# Side-chain replacements in a minibinder against an HTH arsR-type domain-containing protein

The binder covers a mostly helical surface of its target, an HTH arsR-type domain-containing protein, where a nonpolar patch rich in proline and leucine adjoins a glutamine and two arginines. Every structure and binding outcome described here is computed rather than measured.

Target sequence: MDYGCGVTTTAGYEAYEGAGELLRALSAPIRVAIVTELAGGERCVHELVDKLGAPQPLVSQHLRVLRGAGVVRGARRGREIAYTLVDEHIAHIVADAVSHAREAHVRERGSTAAAHDGGERAIEEKH

Starting binder, 85 residues: SNDWIIRWFTKRALREFAENVAEFFEDLLDDFDDDEIDEKLEELENAIELVKEVAEATDDDELKEIAEEAKEILEKVYKKYKKKR

The predicted pose of the binder on its target:
Amino acid sequence: MDYGCGVTTTAGYEAYEGAGELLRALSAPIRVAIVTELAGGERCVHELVDKLGAPQPLVSQHLRVLRGAGVVRGARRGREIAYTLVDEHIAHIVADAVSHAREAHVRERGSTAAAHDGGERAIEEKH
Amino acid sequence: SNDWIIRWFTKRALREFAENVAEFFEDLLDDFDDDEIDEKLEELENAIELVKEVAEATDDDELKEIAEEAKEILEKVYKKYKKKR
Repeated sequence: MDYGCGVTTTAGYEAYEGAGELLRALSAPIRVAIVTELAGGERCVHELVDKLGAPQPLVSQHLRVLRGAGVVRGARRGREIAYTLVDEHIAHIVADAVSHAREAHVRERGSTAAAHDGGERAIEEKH
Repeated sequence: SNDWIIRWFTKRALREFAENVAEFFEDLLDDFDDDEIDEKLEELENAIELVKEVAEATDDDELKEIAEEAKEILEKVYKKYKKKR
């Protein structure tokens, strides 16, 4: 039984592939939005359509992508399917990605403003 | 109004929608019950109609071109399902 050094065991490599597949499943803005809504509780398709302002064929297809990737699961509730996230890790990943994007946008605006103002934005260090 | 097109349909998003629908229905082609064929045809028709609505509503010539490509992708799969009826 030989453990090679480093991070590339068979089990470790499969986790990288799984994480990559997860990130690909989350790589569309509408799928980020769907996951964000499901982090707030279970929803059926028409609730997602209403909350996102998106057409039902689009929402339905992206739910299929998410379900096939193991991101969401569906359970029958009468005539409809109620969707939930499979775990909280997915909600946290998406929430952090959204927070990161918002912070990058704010930093970009601040950097542009600072470039215009030069030292005007600096706190008065000279006294 | 067509605010949802601006919100959700970039050129990449429209291409991805069509490819995802086509892939799903291609993979399912030999794996559905015969009594589900009309439901599958309706789903494909709704996807094709959505793509046509995007093409009709946008002023972006590149997005119109992508919508035509998307429609062709979906129609190829639709024809395969029609043959199974």

Initially, binder Trp4, Trp8, Phe9, Phe17 and Leu50 cover the nonpolar patch, which includes target Ile30, Leu52, Pro55, Pro57 and Leu58. Binder Asn20 and Val21 meet target Gln61, while binder Phe24 and Glu43 engage target Arg64. Each variant is made from, and compared with, the best design so far, called the parent sequence. Residues belong to the binder unless marked as the target's.

## Phenylalanine 9 to tyrosine, valine 21 to glycine

Predicted affinity falls sharply. In the parent sequence, loop residue Phe9 touches target Leu58, and Val21 in helix 2 touches target Gln61. The variant cannot be placed reliably, so its contacts are unknown; glycine may destabilize the helix.

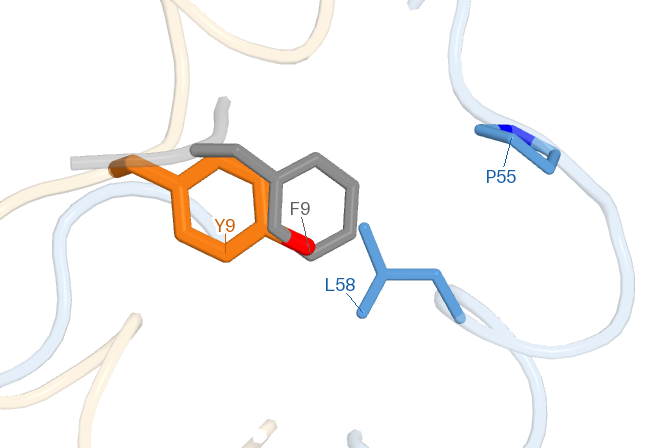
Phenylalanine 9 to tyrosine beside target Pro55 and Leu58, with the old side chain gray, the new orange and target residues blue. Dashes in these pictures mark polar contacts in a single prediction; the description keeps to bonds found in a majority of the models.

## Phenylalanine 24 to methionine, glutamate 43 to glutamine

This variant comes out far behind in the prediction. It removes both the ring and the negative charge that meet target Arg64, a plausible cost, although no dependable bound structure emerges.

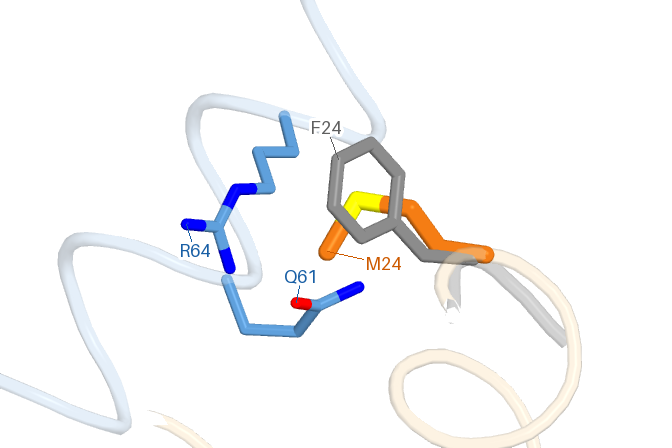
Phenylalanine 24 to methionine, overlaid on the earlier pose, near target Gln61 and Arg64.

## Tryptophan 4 to glutamine, arginine 12 to leucine

The modelled interaction gets much weaker. Trp4 in helix 1 rests against target Pro55, whereas glutamine only grazes target Gly53, and Trp8 loses target Ala33. Neither residue at position 12 holds a contact, so lost aromatic packing is the likelier cause.

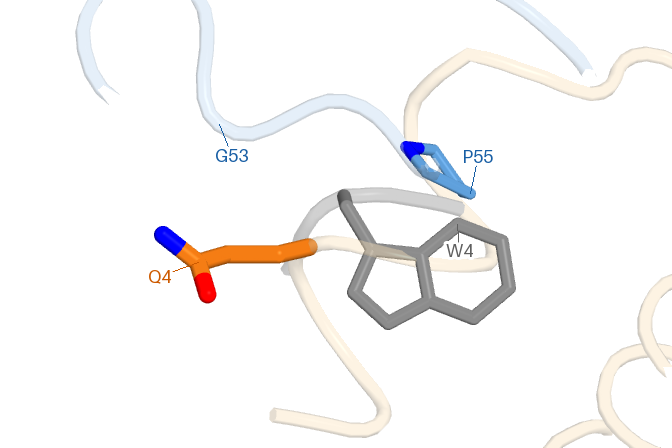
Tryptophan 4 to glutamine near target Gly53 and Pro55.

## Lysine 11 to proline, asparagine 20 to glutamate, alanine 47 to threonine

Together these replacements are predicted to strengthen binding. Position 20 in helix 2 trades packing and a backbone hydrogen bond with target Gln61 for a salt bridge to target Arg31. Pro11 makes no lasting contact, and Thr47 brushes target Gln61.

Elsewhere, Trp4 gains target Leu58, Phe17 exchanges target Pro57 for His62, and Arg7 hydrogen-bonds to the backbone of target Gly53, while Trp8 releases target Gly53 and Ala54. The new charge pair may explain the gain, but its effect is not isolated. All three replacements carry forward.

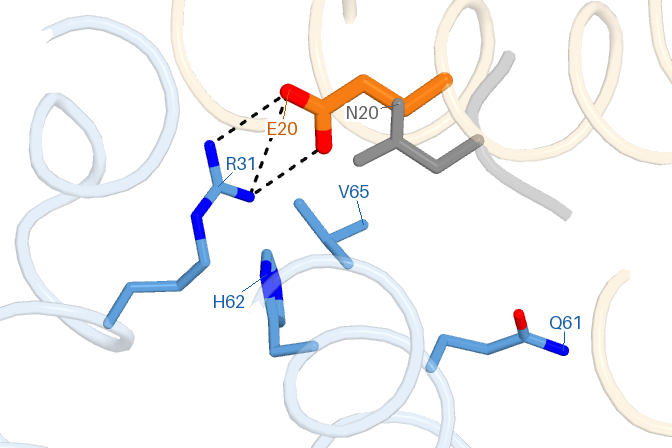
Asparagine 20 to glutamate among target Arg31, Gln61, His62 and Val65.

## Phenylalanine 9 to isoleucine, phenylalanine 24 to tyrosine

Predicted binding is greatly reduced. Tyr24 keeps the contact with target Arg64, but Ile9 scarcely reaches target Leu58. Poorer packing at the loop or the added hydroxyl could be responsible.

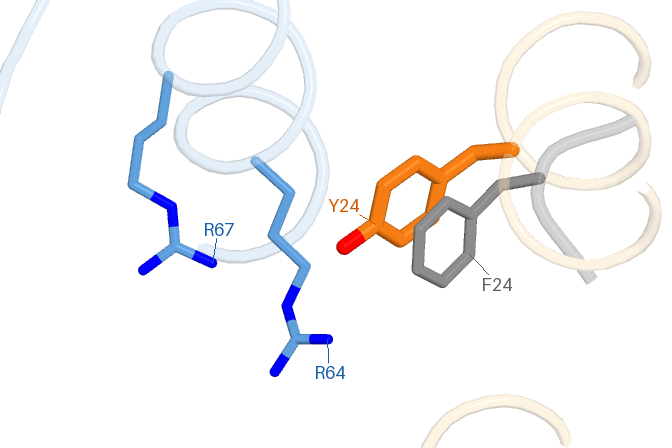
Phenylalanine 24 to tyrosine near target Arg64 and Arg67.

## Asparagine 46 to alanine, aspartate 60 to serine

Predicted affinity rises. Ala46 in helix 3 settles against target Pro57, where asparagine has no stable contact; a small, helix-favoring side chain plausibly suits that nonpolar ring. Loop position 60 stays off the interface. Both replacements join the parent sequence.

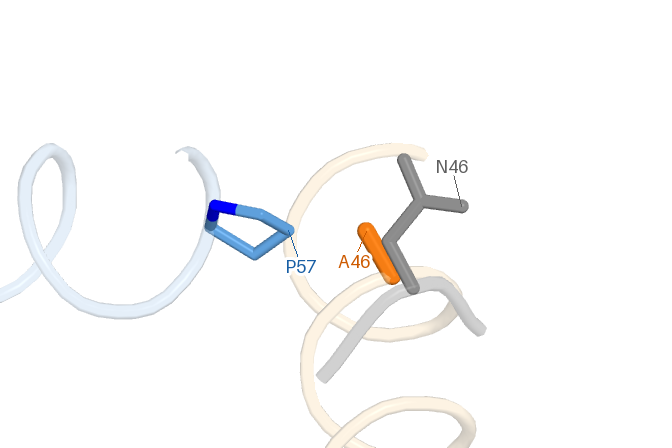
Asparagine 46 to alanine beside target Pro57.

## Phenylalanine 17 to tyrosine, phenylalanine 25 to leucine, glutamate 43 to leucine

This combination is predicted to weaken binding severely. Leucine cannot keep Glu43's salt bridge to target Arg64, and position 25 loses a faint contact with target Gln61. Tyr17 retains target Leu58 and Gln61 but not His62, and Trp4 leaves target Leu58. Any of these losses may contribute.

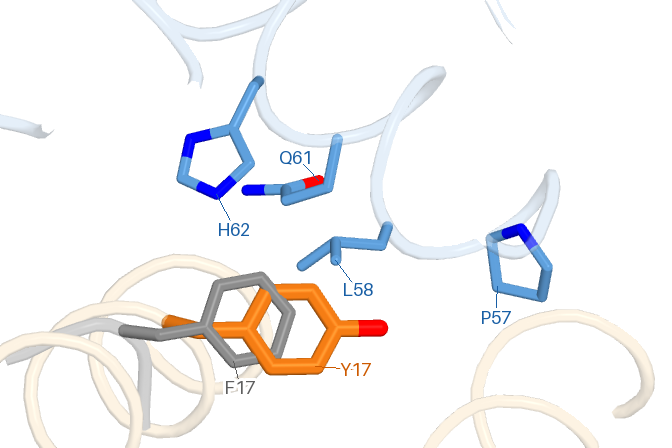
Phenylalanine 17 to tyrosine among target Pro57, Leu58, Gln61 and His62.

## Tryptophan 8 to phenylalanine, phenylalanine 24 to aspartate

The prediction puts this variant far behind. Trp8 in helix 1 contacts target Pro29, Ile30, Ala33 and Leu52, hydrogen-bonding to that leucine's backbone. Phenylalanine, smaller and lacking the ring NH, reaches only target Pro29, Ile30 and Ala54. Asp24 hydrogen-bonds to target Gln61 but gives up packing against target Arg64, apparently without making up the difference.

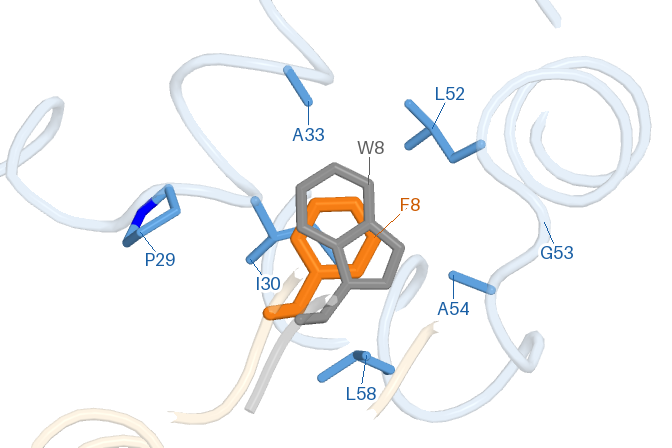
Tryptophan 8 to phenylalanine among target Pro29, Ile30, Ala33, Leu52 and Ala54.

## Tryptophan 4 to phenylalanine, glutamate 43 to aspartate

Modelled binding weakens greatly. Phe4 keeps target Pro55 and swaps target Leu58 for Val49, Gly53 and Ala54, while Asp43 in helix 3 still pairs with target Arg64. The contacts do not readily explain so large a drop.

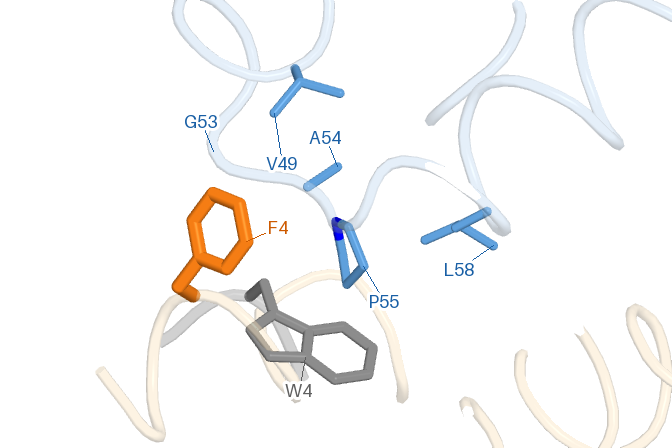
Tryptophan 4 to phenylalanine near target Val49, Pro55 and Leu58.

## Lysine 40 to histidine, alanine 46 to glycine

Predicted affinity falls steeply. His40 in helix 3 removes a positive charge near target Arg64, which should ease repulsion, but Gly46 largely loses target Pro57. The missing methyl group and a more flexible helix may outweigh any relief.

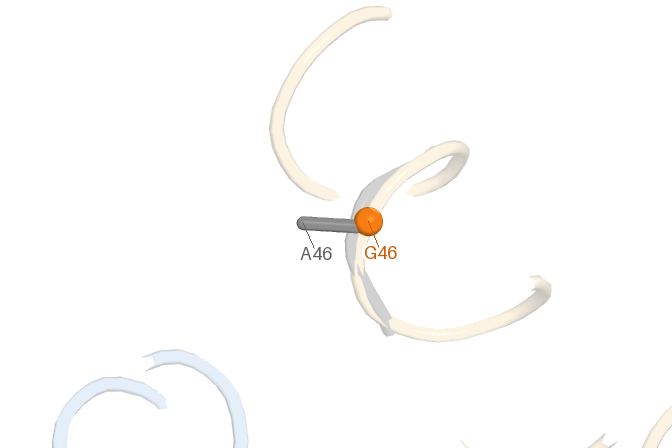
Alanine 46 to glycine, with the old binder overlaid on the new pose and no target residue close enough to draw.

## Valine 21 to asparagine, glutamate 43 to aspartate

The modelled interaction becomes far weaker. Asn21 stays against target Gln61 and adds hydrogen bonds to it and target Arg64, but Asp43 hardly reaches that arginine. Phe9 also loses target Leu58, and Leu50 loses target Pro57. The hydrogen bonds seem a poor exchange for the salt bridge and nonpolar packing.

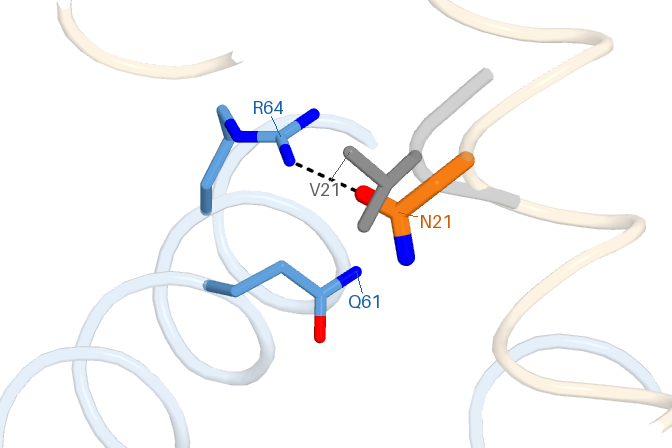
Valine 21 to asparagine near target Gln61 and Arg64.

## Tryptophan 8 to glutamate, phenylalanine 9 to tyrosine, lysine 40 to glutamate

Predicted binding is sharply reduced, and the binder shifts position. Glu40 turns a like-charge encounter with target Arg64 into a salt bridge. However, Glu8 retains only target Pro29, and Tyr9 merely skims target Leu58. A carboxylate probably suits the nonpolar site of Trp8 poorly.

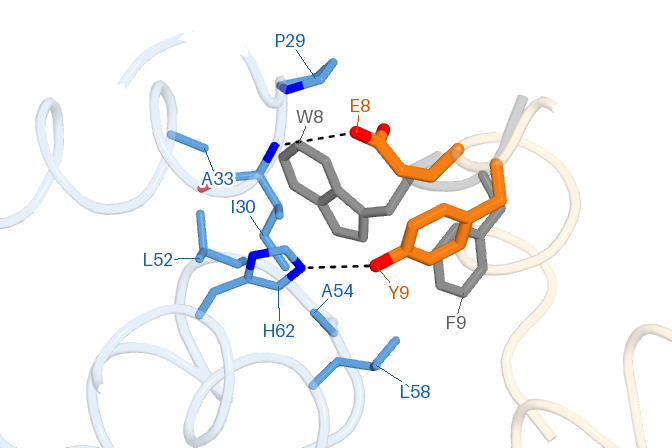
Tryptophan 8 to glutamate and phenylalanine 9 to tyrosine near target Pro29, Ile30, Leu52 and Leu58.

## Glutamate 20 to aspartate, alanine 46 to aspartate

This pair comes out far behind in the prediction. Asp20 loses the salt bridge to target Arg31, perhaps because it is one carbon shorter. Asp46 brings a charge where alanine meets target Pro57, and little of that contact survives.

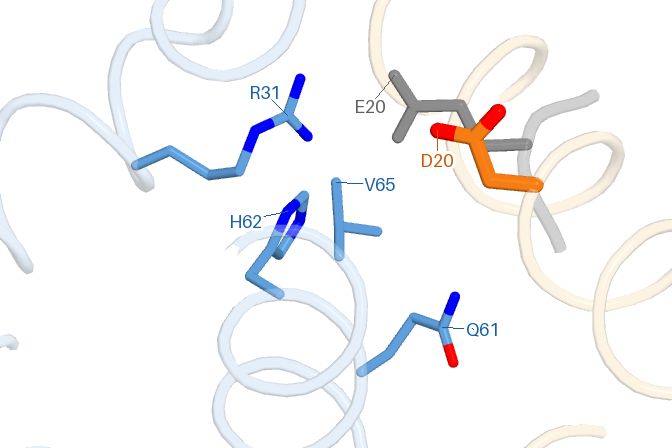
Glutamate 20 to aspartate near target Arg31 and Gln61.

## Alanine 46 to glycine, glutamate 72 to lysine

A large fall in predicted affinity follows. Gly46 loses target Pro57, while position 72 in helix 4 is off the interface before and after. Both glycine 46 variants thus suggest that alanine matters, though neither isolates it.

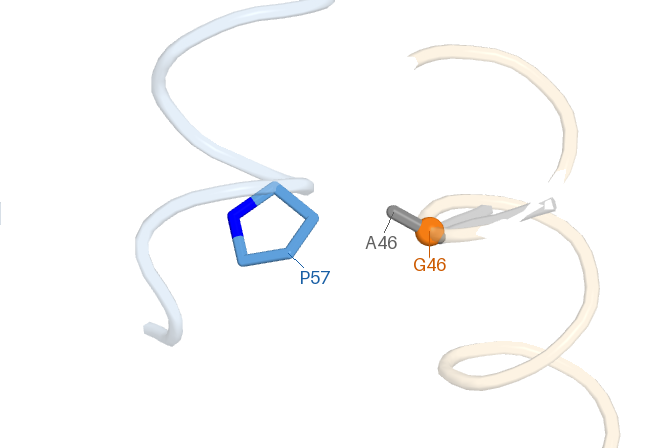
Alanine 46 to glycine beside target Pro57.

## Arginine 7 to histidine, phenylalanine 9 to isoleucine, phenylalanine 24 to glutamine

These replacements are predicted to weaken binding greatly. His7 drops arginine's now marginal contacts with target Leu52 and Gly53. Ile9 still meets target Leu58, and Gln24 target Arg64, so the contacts explain little; the aromatic rings may fill these sites better.

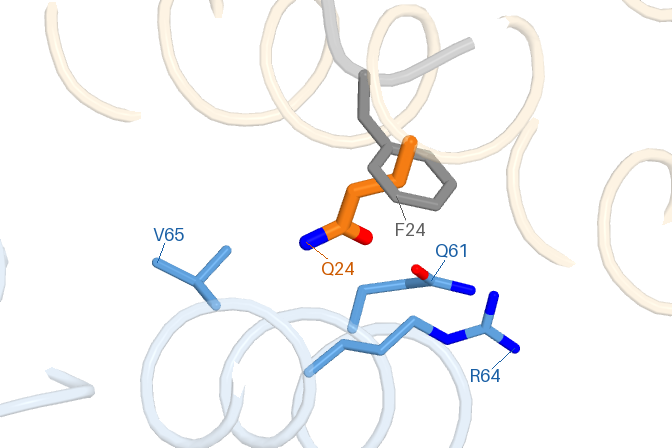
Phenylalanine 24 to glutamine near target Gln61, Arg64 and Val65.

## Glutamate 20 to serine, glutamate 43 to aspartate, leucine 50 to methionine

Predicted binding is reduced. Ser20 hydrogen-bonds to target Gln61 in place of the salt bridge to target Arg31, while Asp43 keeps its bridge to target Arg64. Met50 in helix 3 holds target Pro55 and Leu58 but loses Pro57, and Trp4 leaves target Leu58. Lost charge pairing and thinner packing may both count.

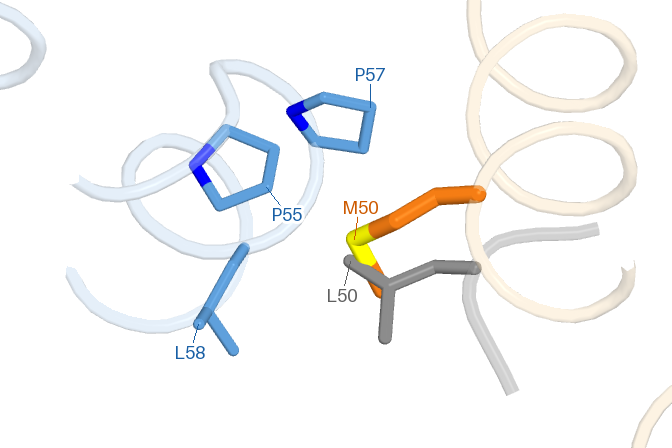
Leucine 50 to methionine near target Pro55, Pro57 and Leu58.

## Threonine 10 to serine, tyrosine 81 to leucine

This variant comes out ahead in the prediction and becomes the parent sequence. Neither loop position 10 nor position 81 in helix 4 consistently touches the target before or after, so direct contacts do not explain the gain. An effect on the binder's own fold is possible.

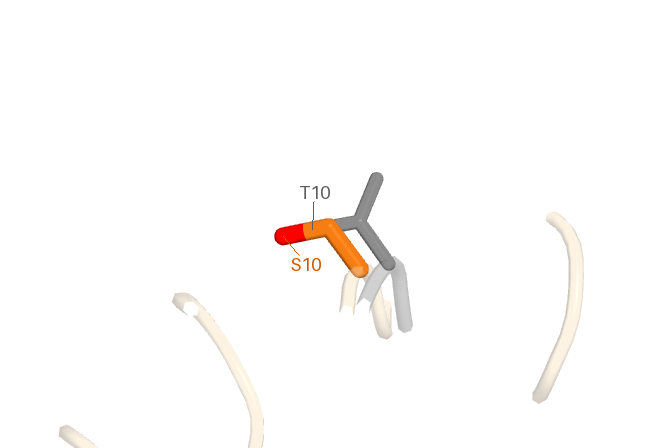
Threonine 10 to serine, with no target residue close enough to draw.

## Phenylalanine 25 to methionine, alanine 46 to arginine

The modelled interaction gets weaker. Arg46 only grazes target Pro57, and Met25 keeps a faint contact with target Arg64 but not Gln61. Trp4 loses target Leu58, Phe17 loses target His62, and Thr47 loses the hydrogen bond it makes to target Gln61 in the parent sequence. Arginine may be too bulky for alanine's site.

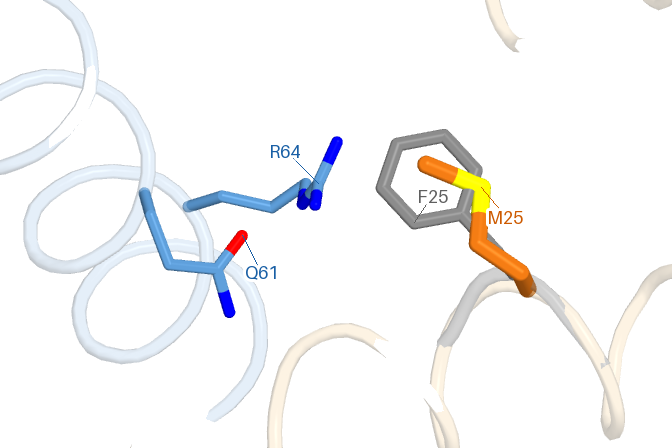
Phenylalanine 25 to methionine near target Gln61 and Arg64.

## The final design and what the target favors

The best design carries Ser10, Pro11, Glu20, Ala46, Thr47, Ser60 and Leu81, and its predicted binding is greatly improved over the start, with a confidently modelled interface.

Final sequence: SNDWIIRWFSPRALREFAEEVAEFFEDLLDDFDDDEIDEKLEELEATIELVKEVAEATDSDELKEIAEEAKEILEKVYKKLKKKR

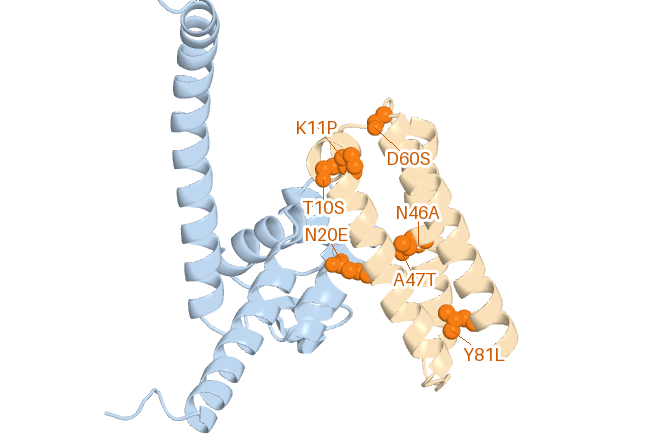
The final complex, with the target pale blue, the binder pale orange and side chains that differ from the start as orange spheres.

On the nonpolar patch, the predictions favor large aromatic side chains: Trp4 against target Pro55 and Leu58, Trp8 among target Pro29, Ile30, Ala33 and Leu52, and Phe9 and Phe17 against target Leu58. Aliphatic Leu50 and small Ala46 cover target Pro57, while Arg7 and Trp8 donate hydrogen bonds to the target backbone.

On the polar side, they favor glutamates at positions 20 and 43, long enough to pair with target Arg31 and Arg64 respectively. Phe24 lies against target Arg64, and target Gln61 receives packing from Phe17 and Val21 and a hydrogen bond from Thr47.

The predictions disfavor shrinking the interface aromatics or making them more polar, shortening or neutralizing the two glutamates, and placing glycine or a charged residue at position 46. Because every variant combines replacements, each single-position preference remains an inference.